# Substitutions in a minibinder against a phage tail assembly chaperone

The target is a phage tail assembly chaperone from Methylophaga sp.

Target sequence: MSEIFELDHDNTFVGDVTIPLPGKNKSKVLTLEFKWMSKQERLDYLNNVQGKDDLTALKEIVVDWENVKAEFNDENLEKLLDNYSNASLAIINYWISEGSKAKEKNS

Starting binder sequence: SPSLYDRLVDEYAGKYPKEVEKFVKEYKSAKDPREAFKKRAKEIPDHLAFLAQVVAQRVEKERAQQ

Predicted complex (target, then binder):
């Protein structure tokens, strides 16, 4: 009996995002688990985030973090974005760039 | 302060000014800017597809306001 290939599935991928440290010539790596989307879904998402705040926008594409000692939740994600003012742009740029590579693991 | 969407648009438009100019010319001359965008988007990288989408939408909004 042959296996059934499922057409729909949730995909995530893990990525190491370089976050600039405010006021320093240094960066830190933030390891995030991202929702994978098709190209059309990414374009729809980017169109639909107009007018949303950073937390709302990023909650839709980030599902977890791996190298942060705090629980992944709205309060702690908001704290990250408040303390690292360039994090939002770094995170979404990484997601756009890596989403075209269709990777599912190996972080 | 500007939204994440606005900051992203500003970054990409600043990085790719020639591509913006090309998309503007293309979509201003198109009968249907969204259809022209959909055809173009299949052939270009995601970051340029996003920028093309932004330009096509701007052209459509400008036409609707005339």
């Amino acid at each position: 009996m042959s296996e059934i290939f499922e057409l729909d599935h949730d995909n995530t991928f893990v990525g190491d995002v370089t976050i600039p440290l405010p006021g320093k010539n240094k960066s830190k790596v933030l390891t995030l688990e991202f929702k994978w989307m098709s190209k059309q879904e990414r374009l729809d998402y980017l169109n639909n985030v107009q007018g949303k705040d950073d937390l709302t926008a990023l909650k839709e594409i980030v599902v977890d973090w791996e190298n942060v000692k705090a629980e992944f939740n709205d309060e702690n994600l908001e704290k990250l974005l408040d303390n690292y003012s360039n994090a939002s742009l770094a995170i979404i740029n990484y997601w756009i760039s890596e989403g075209s590579k269709a990777k599912e693991k190996n972080s | 302060s500007p939204s994440l969407y606005d900051r992203l648009v500003d970054e990409y438009a600043g990085k790719y000014p020639k591509e913006v100019e090309k998309f503007v010319k293309e979509y201003k001359s198109a009968k249907d800017p969204r259809e022209a965008f959909k055809k173009r988007a299949k052939e270009i990288p995601d970051h340029l597809a996003f920028l093309a989408q932004v330009v096509a939408q701007r052209v459509e909004k400008e036409r609707a306001q005339q």

All structures and binding effects described here are computed predictions rather than measurements.

## 1. E11->R and D46->K

The first candidate adds E11->R and D46->K to the starting binder and is disfavored by the calculation. In helix 4, D46 forms salt bridges with target K39 and R42, whereas lysine keeps only the contact with target S100, plausibly because like charges repel. In helix 1, R11 rests against target L89 and N93 without the glutamate's hydrogen bond to N93. Either substitution could contribute. The starting binder remains the template, the best design so far.

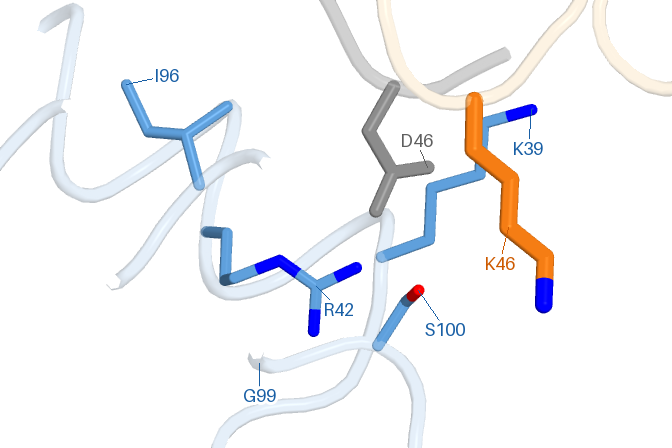
D46->K near target K39, R42 and S100, with the old side chain gray, the new one orange and target residues blue. Throughout, dashed lines are the polar contacts of just the one model drawn; some don't hold up in repeat predictions, and the text doesn't count them.

## 2. S3->T and Q53->M

The calculation favors S3->T with Q53->M, and this candidate becomes the template. Loop residue T3 settles against target G51, which serine only grazes. In helix 4, M53 trades glutamine's hydrogen bond to the target L43 backbone for packing against target L46 and N47. Added nonpolar contact at either site may explain the gain.

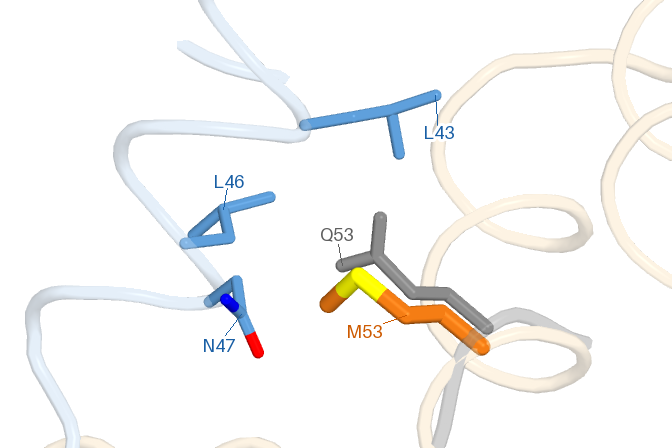
Q53->M beside target L43, L46 and N47.

## 3. F37->R

F37->R, in helix 3, is strongly disfavored and is dropped. Phenylalanine only brushes target L43, and arginine makes no lasting target contact, so the contacts explain little. The ring may instead support the binder's own fold.

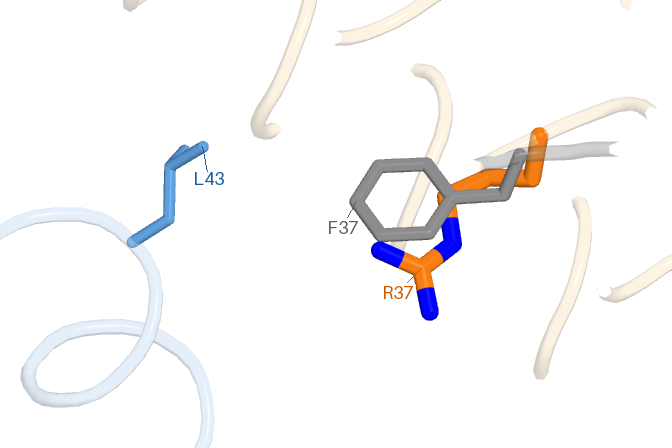
F37->R near target L43.

## 4. V9->A, I44->V, Q57->N and E60->L

Together, V9->A, I44->V, Q57->N and E60->L are favored, and all enter the template. Loop residue 44 keeps its backbone hydrogen bond to target K39, and the shorter amide at 57 still bonds to target N47. Positions 9 (helix 1) and 60 (helix 4) have no stable target contact before or after. These unchanged contacts leave the gain unexplained.

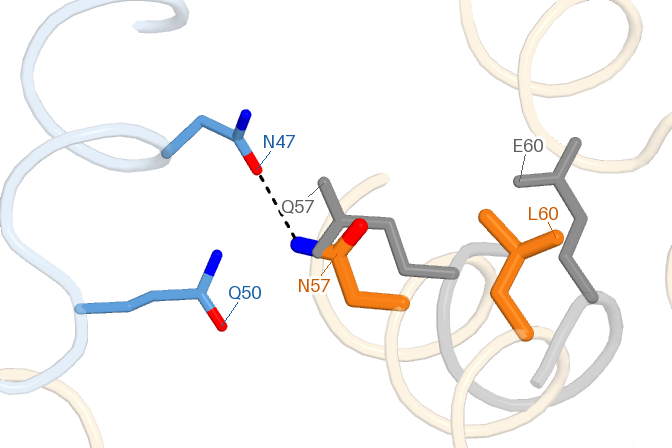
Q57->N and E60->L with target N47 and Q50.

## 5. Y5->D, L8->N, F50->Y and M53->R

The candidate bearing Y5->D, L8->N, F50->Y and M53->R is heavily disfavored. In helix 1, D5 still meets target V49 and Q50, while N8 loses target I96 and hydrogen-bonds to N93. In helix 4, Y50 reaches target I96, and R53 bonds to target Q50 and the L46 backbone. Binder A41 and A49 lose their contacts with target K39 and L43, respectively. The new hydrogen bonds may not repay the cost of placing polar groups against nonpolar surface.

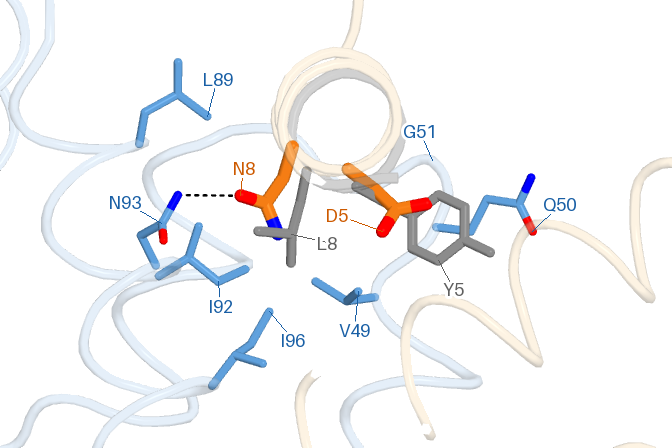
L8->N and Y5->D with target V49, Q50, L89, I92, N93 and I96.

## 6. Y5->F, A41->P, A49->I and N57->V

Y5->F, A41->P, A49->I and N57->V are jointly disfavored by a wide margin. F5 and I49 keep their predecessors' partners. Proline in helix 3 loses the backbone hydrogen bond to target K39, and V57 touches target Q50 instead of bonding to N47. Binder Y12 also loses its bond to target N93. Lost polar contacts are a possible cause, though no substitution is isolated.

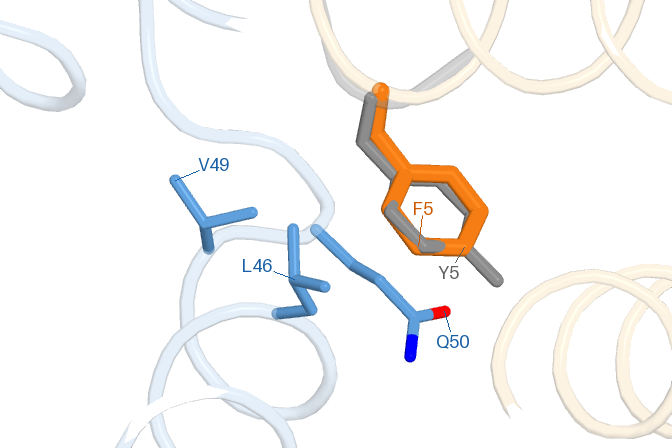
Y5->F beside target L46, V49 and Q50.

## 7. L4->I, L8->H, P45->V and A49->I

The calculation strongly disfavors L4->I, L8->H, P45->V and A49->I in combination. It cannot place this candidate reliably, so the new contacts are unknown. In the template, L4 and L8 both lie against target L89 and I92, a hydrophobic patch that may suit a branched isoleucine or polar histidine less well.

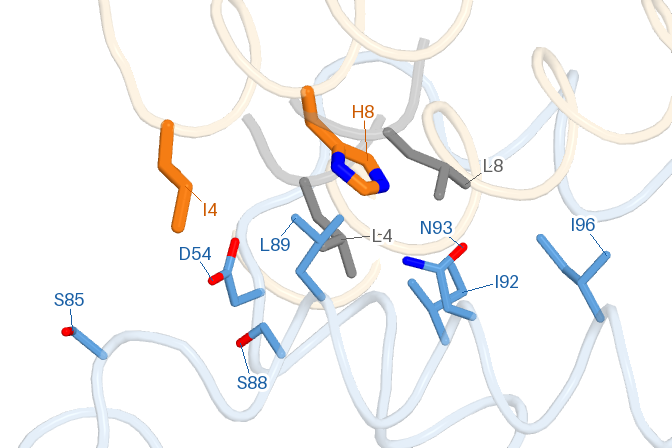
L4->I and L8->H laid onto the template's pose, near target S88, L89, I92 and I96.

## 8. L4->F, R7->H, A49->I and F50->W

With L4->F, R7->H, A49->I and F50->W, the candidate is sharply disfavored. H7 lacks arginine's salt bridge to target D54, F4 exchanges target L58 for D54, and W50 spreads onto target L43 and I96. The binder shifts, and its Y12 and A41 lose their hydrogen bonds to the target. Both extra bulk and the missing charge pair may matter.

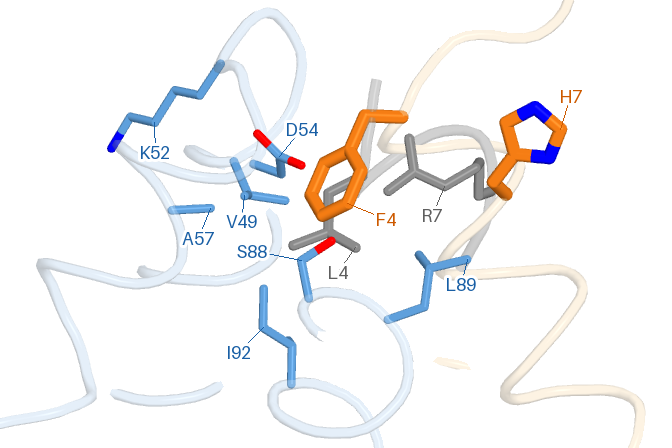
L4->F and R7->H with target D54, S88, L89 and I92.

## 9. R7->E and F50->S

Pairing R7->E with F50->S is strongly disfavored. No dependable binding arrangement emerges. Judging from the template, glutamate would face the like charge of target D54, and serine would remove the ring that covers target L46.

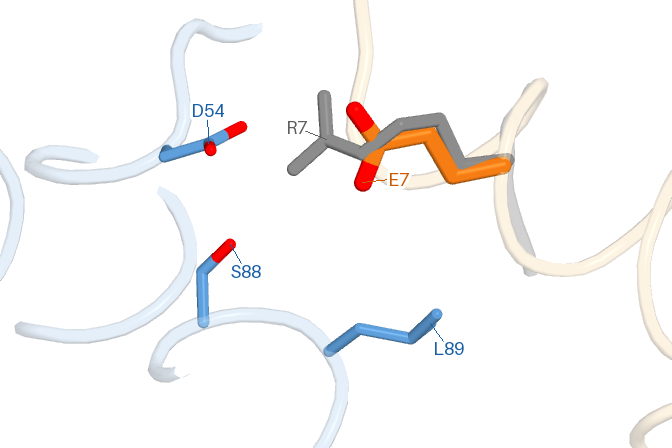
R7->E near target D54, S88 and L89.

## 10. E11->Q and Y12->T

The calculation is essentially indifferent to E11->Q with Y12->T, and the template stands. In helix 1, Q11 preserves the hydrogen bond to target N93, so that bond needs no charge. T12 loses tyrosine's bond to the same residue, but binder H47 now bonds to it and contacts target I96, perhaps compensating.

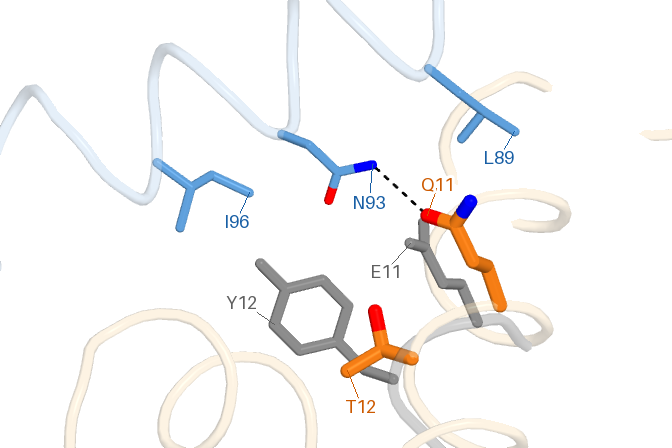
E11->Q and Y12->T with target L89, N93 and I96.

## 11. L4->M, Y5->I, R7->L and P45->F

The set L4->M, Y5->I, R7->L and P45->F is heavily disfavored. M4 gains target D54 and A57 but leaves L89, while I5 and F45 retain the earlier contacts. L7 cannot form the salt bridge to target D54, and binder A41 loses its bond to target K39. New packing elsewhere apparently fails to offset these losses.

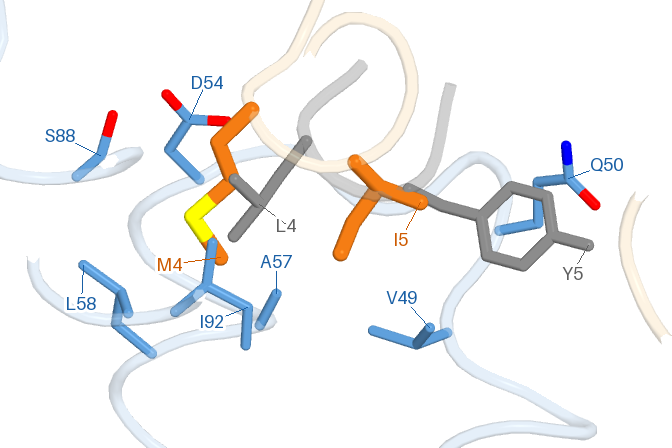
L4->M and Y5->I with target V49, Q50, D54, A57 and L58.

## 12. L4->D and A49->I

L4->D with A49->I is disfavored by a large margin, and the binder's placement becomes uncertain. Aspartate would put a charge where leucine meets target L58, L89 and I92, near the acidic target D54. That is a likely penalty, although I49 might also crowd target L43.

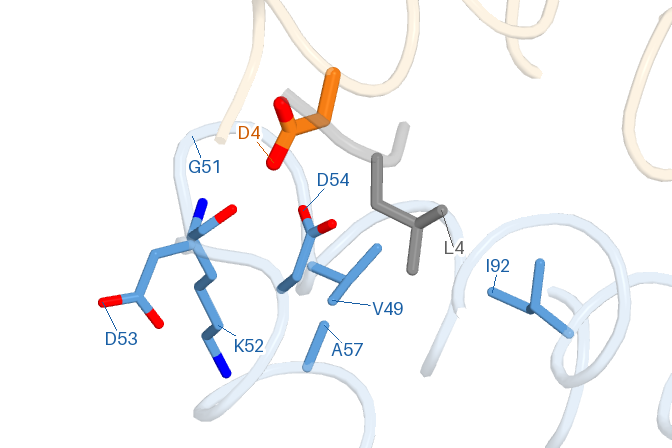
L4->D laid onto the template's pose, near target D53, D54, A57 and I92.

## 13. P45->D

The loop substitution P45->D is roughly neutral in the calculation and is not retained. Like proline, aspartate only skims target K39, forming no salt bridge despite its complementary charge. Binder Y12 loses its hydrogen bond to target N93 with little apparent cost.

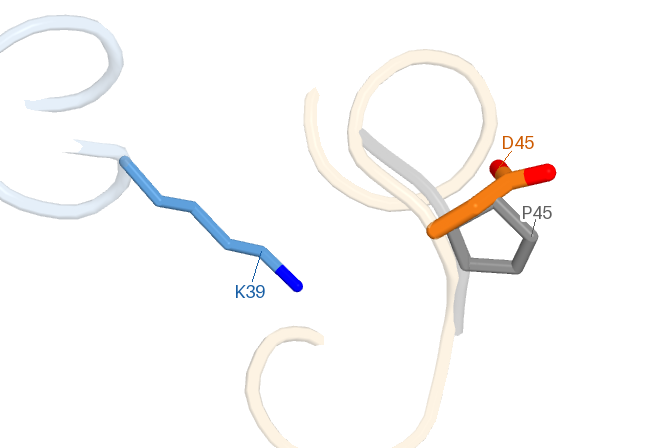
P45->D near target K39.

## 14. R7->I

On its own, R7->I is strongly disfavored. Isoleucine preserves the contact with target L89 but loses the salt bridge to target D54. Nearby, binder T3 and L4 lose target G51 and L58, respectively. This suggests that the charge pair holds the start of helix 1 in place, consistent with the candidates carrying histidine, glutamate or leucine here.

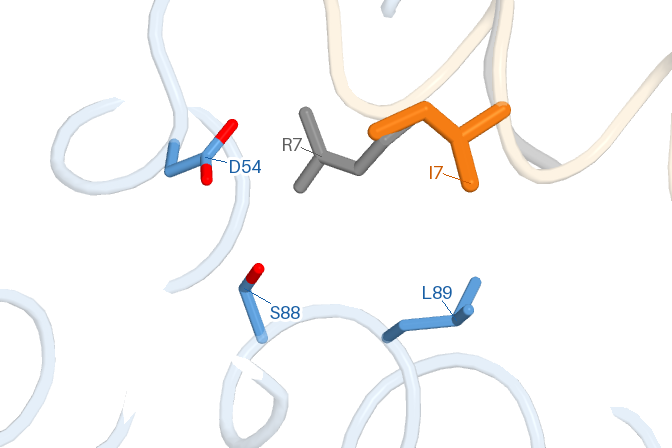
R7->I beside target D54, S88 and L89.

## 15. R34->W

R34->W, in helix 3, is favored by the calculation and joins the template. Tryptophan lies against target N47, which arginine scarcely reaches, and binder M53 gains contact with target L43. The broad, rigid ring may fill out this part of the interface better than a flexible charged chain.

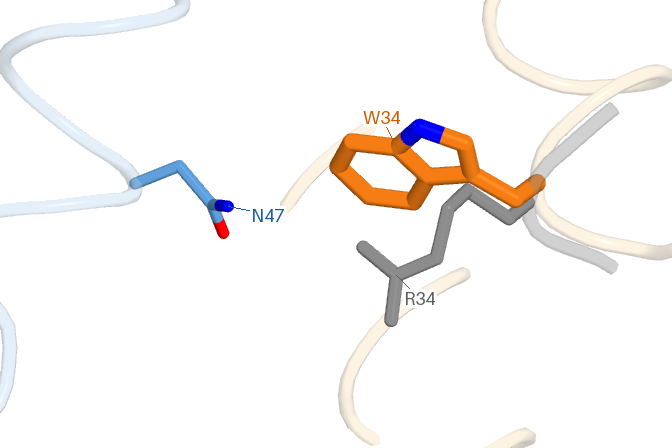
R34->W beside target N47.

## 16. Y5->T, L8->I, E11->G and M53->S

The calculation heavily disfavors Y5->T, L8->I, E11->G and M53->S together, leaving the template unchanged. No reliable complex is predicted. Threonine and serine would shrink the side chains covering target L46, while glycine would remove a hydrogen bond to target N93 and could loosen helix 1.

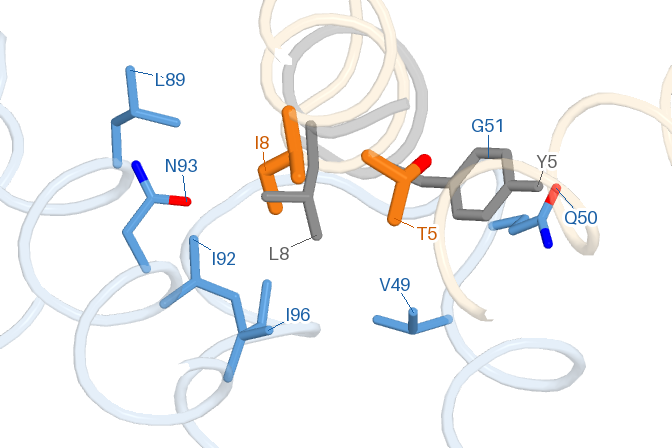
L8->I and Y5->T laid onto the template's pose, near target V49, Q50, L89 and I92.

## The resulting design and the target's preferences

The best design is candidate 15: SPTLYDRLADEYAGKYPKEVEKFVKEYKSAKDPWEAFKKRAKEVPDHLAFLAMVVANRVLKERAQQ

It carries S3->T, V9->A, R34->W, I44->V, Q53->M, Q57->N and E60->L. The calculation strongly favors it over the starting binder and predicts its interface with confidence.

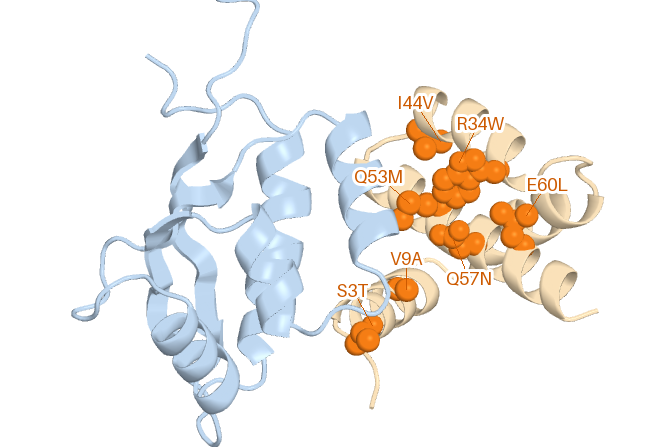
The final complex, with the target pale blue, the binder pale orange and side chains that differ from the start as orange spheres.

The predictions favor a hydrophobic binding face supported by complementary charges. On helix 1, L4 and L8 cover target L89 and I92, and Y5 covers target L46, V49 and Q50. On helix 4, small A49, aromatic F50 and flexible M53 cover the patch around target L43 and L46. Binder R7 pairs with target D54, and binder D46 with target K39 and R42, although only the preference for arginine is isolated by a single substitution.

Around this face, the favored design offers target N93 a hydrogen-bonding side chain at 11, target N47 an amide at 57 and tryptophan at 34, and target K39 the backbone at 41 and 44. Phenylalanine is preferred to arginine at 37 despite little target contact, while positions 12 and 45 appear more tolerant.

The predictions argue against removing or reversing the paired charges, and against polar replacements on the hydrophobic face. Proline at 41 and isoleucine at 49 also warrant caution. Apart from those at positions 7 and 37, these warnings rest on combined substitutions.